Designing a minibinder against holo-[acyl-carrier-protein] synthase

The target is holo-[acyl-carrier-protein] synthase from Actinomycetes, an enzyme that attaches the phosphopantetheine arm to acyl carrier proteins.

Target sequence: MNASLLRVGVDMVNIRELANMLETSETTFLDSCWTEAEQTYCAGSVPRLAARWAAKEAAMKALGHGLGEVDPLDIEVQAVEGEAPTLHLRASAAAYAAEAEINSLALSLTHETDFALAFVVALGAGAISESPAQTAVRLAVTDGFPTREPGSTTTPLVTP

Starting binder, 66 residues: SRRERFRRLLRKFARVVEENMGDEGLSSEELRRLAERFAAENIEDEKEQRELVPIFVYLFERWLRQ

The site is built largely from target helices, with a strand at D11 to V13 and several loops. It mixes hydrophobic residues, including M21, F29, W53 and L67, with acidic ones, including D11, E26, E57 and D71. The binder meets it with helices 1 and 3.

All structures and changes in binding here are computed rather than measured. Mutations are always in the binder, and each mutant is compared with the reference, the best design so far.

What is the effect of E51K/F60I on binding? Prediction: strongly negative. Both positions are in helix 3. E51 hydrogen-bonds to target T28 but sits near the like charge of target E26, and lysine turns that repulsion into a salt bridge. Meanwhile, F60 rests against target L67, and isoleucine loses steady contact. The lost packing may outweigh the new charge pair, though the two mutations are not separated.

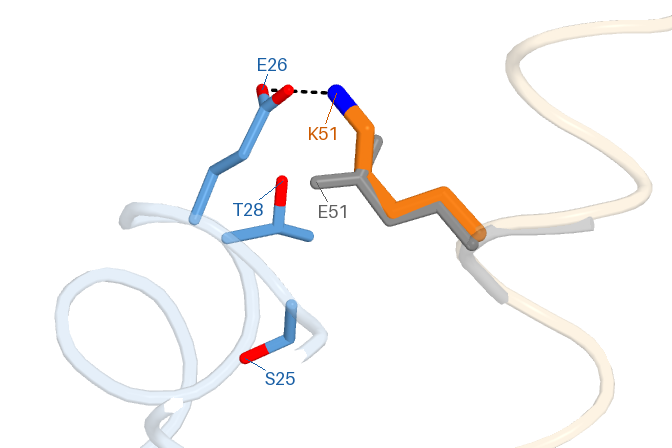
E51K beside target S25, E26 and T28, with the old side chain gray, the new one orange and target residues blue. Only one of the repeated predictions is pictured each time, with dashes for its possible hydrogen bonds; the discussion ignores those that don't recur across predictions.

What does R62W do to affinity? Prediction: it lowers it. From helix 3, R62 forms salt bridges with target D11 and E57 and a hydrogen bond to the backbone of target M12. Tryptophan lies against both acids and hydrogen-bonds to D11, but gives up the salt bridges and the backbone bond. This acidic patch appears to prefer a positive charge to a large ring.

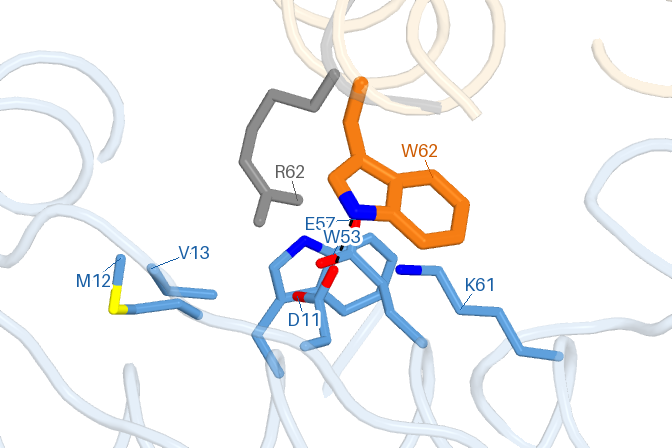
R62W among target D11, M12 and E57.

Is V57A/Q66N bad news for binding? Prediction: no, binding rises. Position 57, in helix 3, has no steady target contact before or after. At the binder's tail, Q66 only grazes target K61, whereas the shorter asparagine settles against it and hydrogen-bonds to target D11 and E57. Binder W63 also gains contact with target E57. The better-placed amide is a plausible cause, although V57A could help indirectly. This mutant becomes the reference.

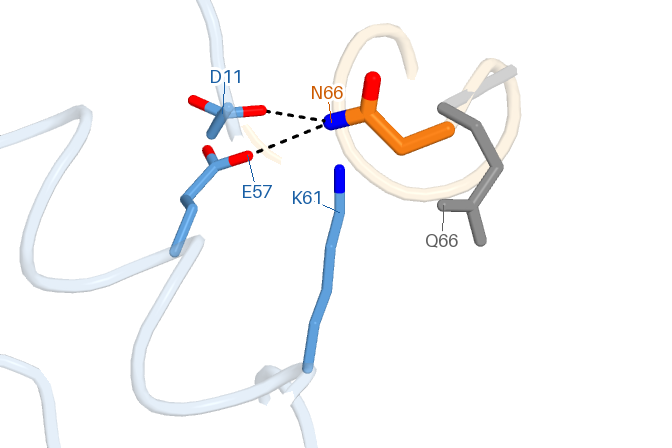
Q66N near target D11, E57 and K61.

What verdict does F60M earn? Prediction: unfavourable; binding goes down. Methionine still touches target L67, but binder L10 loses target P72, and binder W63 loses target E57. A flexible chain may support this part of the interface less well than a broad, rigid ring.

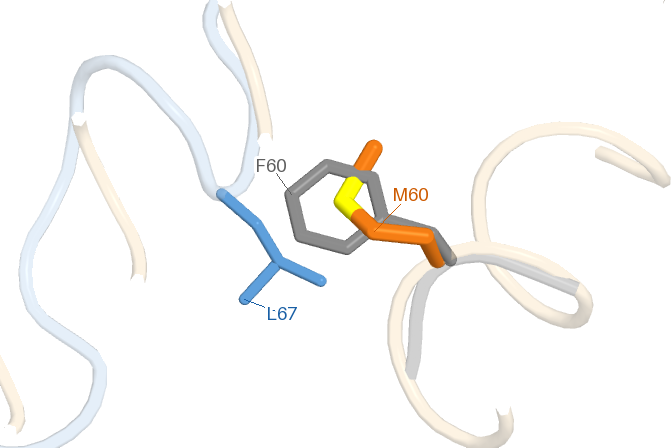
F60M next to target L67.

How does R11P/K47Q/L59S/R62Q rank for binding? Prediction: below the reference. In helix 1, proline weakens the contact R11 makes with target G68 and may disturb the helix. In helix 3, Q47 drops the salt bridge to target E26, S59 keeps target W53 but loses F29, and Q62 only brushes the patch that arginine grips. Both charge pairing and hydrophobic contact shrink, so no single mutation can be blamed.

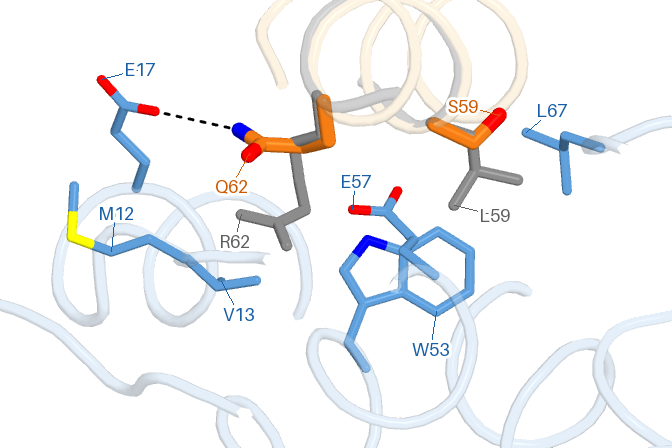
R62Q and L59S near target M12, W53 and E57, with the old binder laid onto the new pose.

Would you expect F6Y/R7L/E51F/L59P to destabilise the complex? Prediction: yes, severely. No reliable binding pose emerges, so the new contacts cannot be read. In the reference, F6 lies against target S32 and C33, R7 pairs with target D71, E51 bonds to target T28, and L59 meets target F29 and W53. Proline within helix 3 is a natural suspect because it interrupts backbone hydrogen bonding, but the other mutations may contribute.

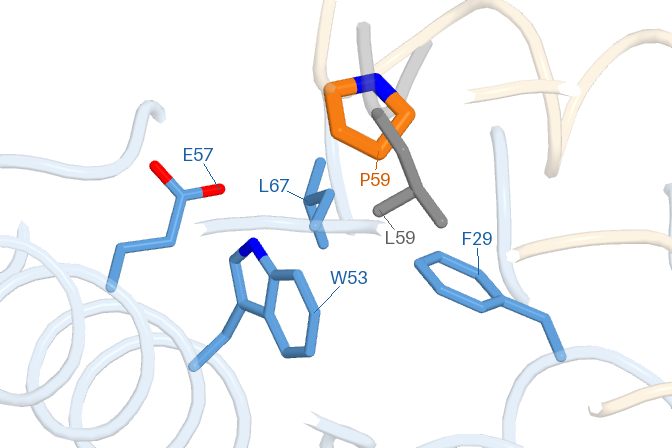
L59P near target F29 and W53, with the mutant laid onto the earlier design's pose.

What is the effect of P54G on binding? Prediction: neutral. Proline and glycine at this helix 3 position both just skim target M21, so there is little contact to lose. Binder R2 gains a hydrogen bond to target T27 without evident benefit. The reference keeps P54.

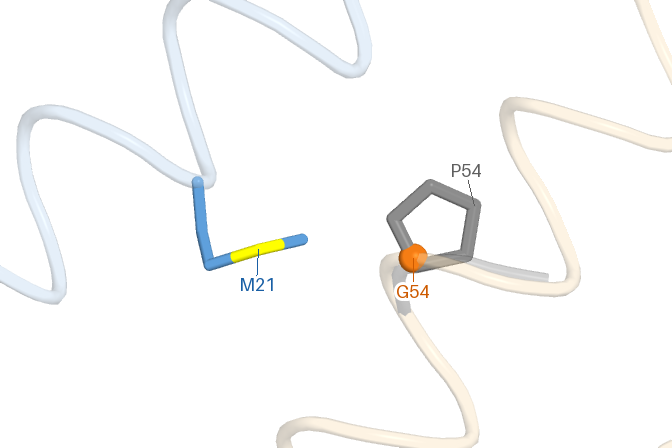
P54G beside target M21.

What does L10I/F60L do to affinity? Prediction: it lowers it sharply. L10, in helix 1, sits against target P72, whereas isoleucine only grazes target L67. Leucine at 60 loses steady contact altogether. The salt bridge from binder R7 to target D71 also disappears, as does the hydrogen bond from binder R3 to the backbone of target D31. Both mutations preserve hydrophobicity, which suggests that shape and reach matter here too.

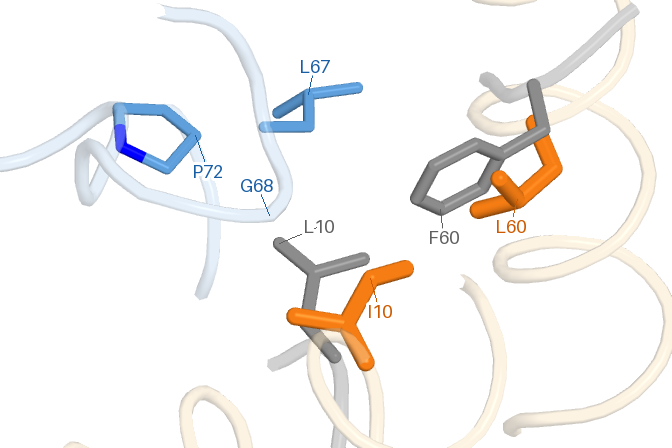
L10I and F60L facing target L67, G68 and P72.

Is R3E/P54L/Y58D/R62V bad news for binding? Prediction: yes, binding suffers badly. The binder adopts a different pose, and none of the new side chains holds a steady contact. R3 loses target D31 and L73, position 54 its faint touch on target M21, Y58 its hydrophobic bed of target L18, M21 and F29, and R62 its salt bridges. Removing these anchors while adding negative charge against an acidic site probably explains the move.

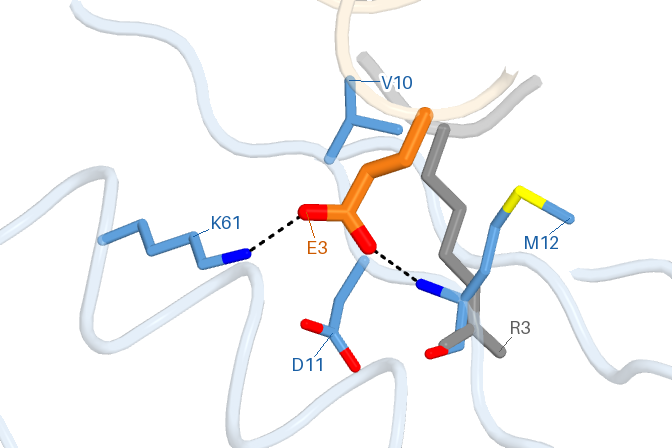
R3E with target V10, D11, M12 and K61, the old binder laid onto the new pose.

What verdict does F6I/R7K earn? Prediction: unfavourable; binding goes down. Isoleucine loses target C33 and scarcely reaches S32. Lysine stays against target D71, but without arginine's salt bridge, and the backbone bond from binder R3 to target D31 also goes. Helix 1 seems to loosen, though either mutation could be responsible.

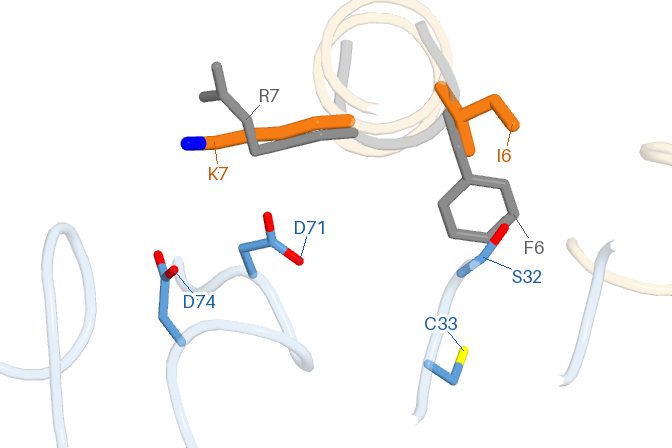
F6I and R7K near target S32, C33 and D71.

How does K47R rank for binding? Prediction: level with the reference. Either side chain forms a salt bridge with target E26, so the exchange changes little. K47 stays.

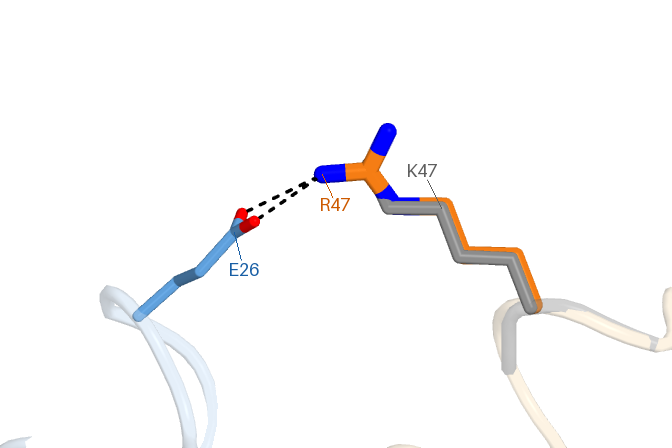
K47R opposite target E26.

Would you expect E51I to destabilise the complex? Prediction: no, the complex is likely stabilised. Isoleucine gives up the hydrogen bond to target T28, but removes the negative charge near target E26 and nestles against S25, E26 and T28. Relief of repulsion and added packing probably both help. The earlier lysine and phenylalanine here came with other mutations, so they offer no clean comparison. Binder L10 loses its hold on target P72, a contact that therefore looks dispensable. E51I joins the reference.

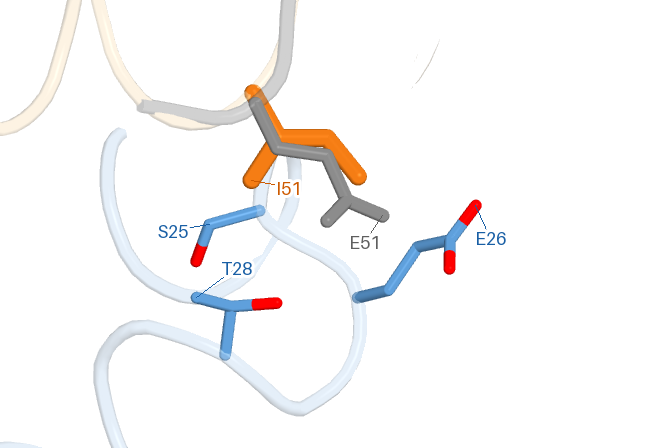
E51I alongside target S25, E26 and T28.

What is the effect of V53A/F60Y on binding? Prediction: negative. Position 53, in helix 3, makes no steady target contact with either residue. Tyrosine keeps the contact with target L67 and adds a hydrogen bond to its backbone, while binder R3 loses its bond to target D31. The contacts do not clearly explain the decline, and V53A may act within the binder itself.

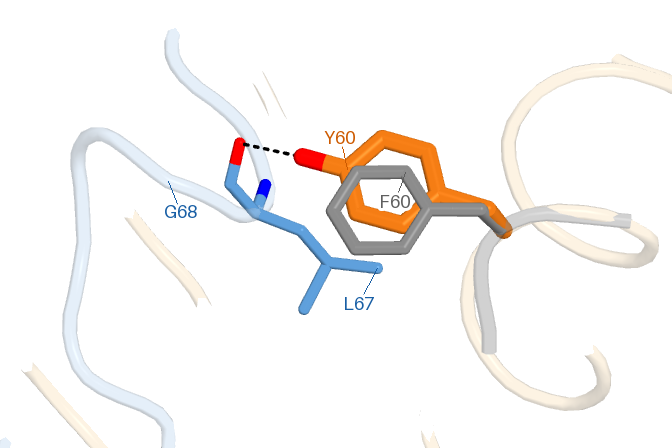
F60Y next to target L67 and G68.

What does F6V/L10K/L59M/F60W do to affinity? Prediction: it raises it. Valine keeps target S32 and releases C33. Lysine replaces a loosely engaged leucine, hydrogen-bonding to the backbone of target S32 and forming a salt bridge with D71, while binder R7 switches its salt bridge to target D74. Methionine gives up target F29 but spans C33, W53, L67 and P72. Tryptophan covers target G68 as well as L67.

The smaller residue at 6 may leave room for the long chains at 10 and 59, but the gain belongs to the set. All four mutations enter the reference.

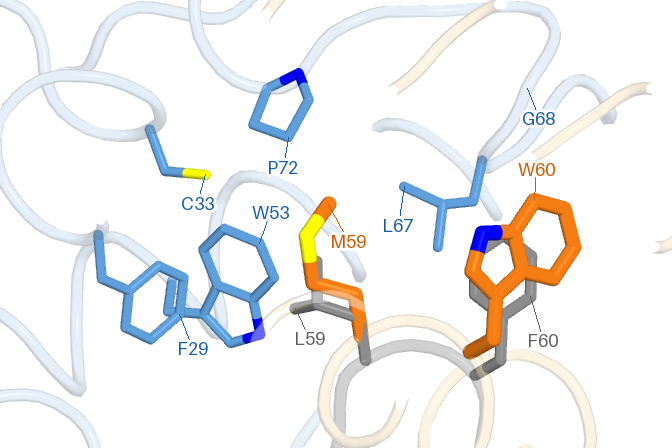
L59M and F60W among target C33, W53, L67, G68 and P72.

Is K47S bad news for binding? Prediction: no, it is neutral. Serine loses the salt bridge with target E26 and makes no steady contact in its place. That charge pair seems to add little, perhaps because water competes for it. The reference keeps K47.

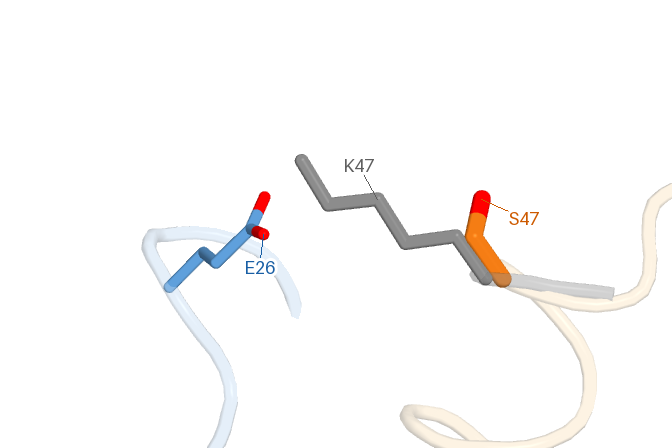
K47S opposite target E26.

What verdict does K10Q/E61D earn? Prediction: unfavourable; binding goes down. Glutamine loses both the salt bridge to target D71 and the bond to the backbone of target S32. Binder R7 regains D71, apparently without making up the difference. Position 61, in helix 3, has no steady target contact either way, so losing lysine is the likelier cause, though aspartate could also weaken the helix. The reference stands.

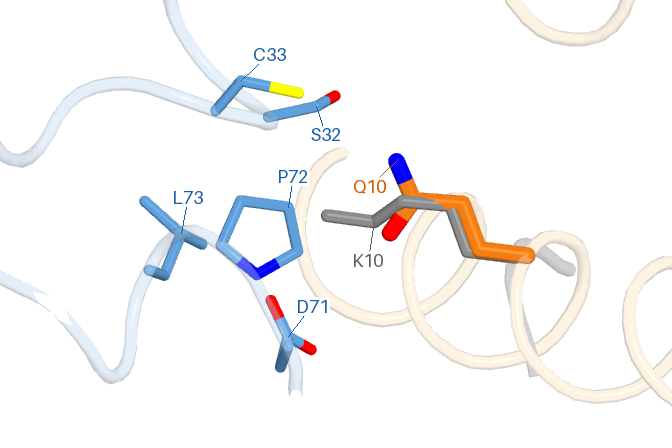
K10Q near target S32, C33 and D71.

The best design overall carries F6V/L10K/E51I/V57A/L59M/F60W/Q66N. It is predicted to bind far better than the start, with a confidently modelled interface.

Final binder: SRRERVRRLKRKFARVVEENMGDEGLSSEELRRLAERFAAENIEDEKEQRILVPIFAYMWERWLRN

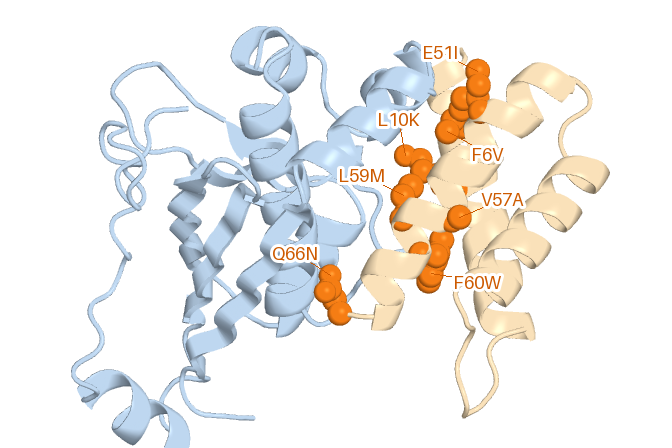
The whole final complex, with the target pale blue, the binder pale orange and side chains that differ from the start as orange spheres.

For this target, the predictions favor a hydrophobic face on helix 3. Binder I55 and Y58 cover target M21 and F29, M59 reaches between target C33, W53 and L67, and W63 lies against target M60 and L67. Position 60 seems to want a large aromatic such as phenylalanine or tryptophan, and position 51 does better with isoleucine than glutamate.

Around that face, they favor positive charges and hydrogen-bond donors: R62 and N66 at target D11 and E57, K10 at target D71 and S32, R7 at target D74, and R3 at the backbone of target D31. Positions 47 and 54 tolerate the single changes tried, and position 6 can be small in the final combination. The predictions argue against removing the charge at 62 or the ring at 60, and against placing an acid beside target E26. Less directly, they also warn against new prolines within the binding helices and against losing the lysine at 10.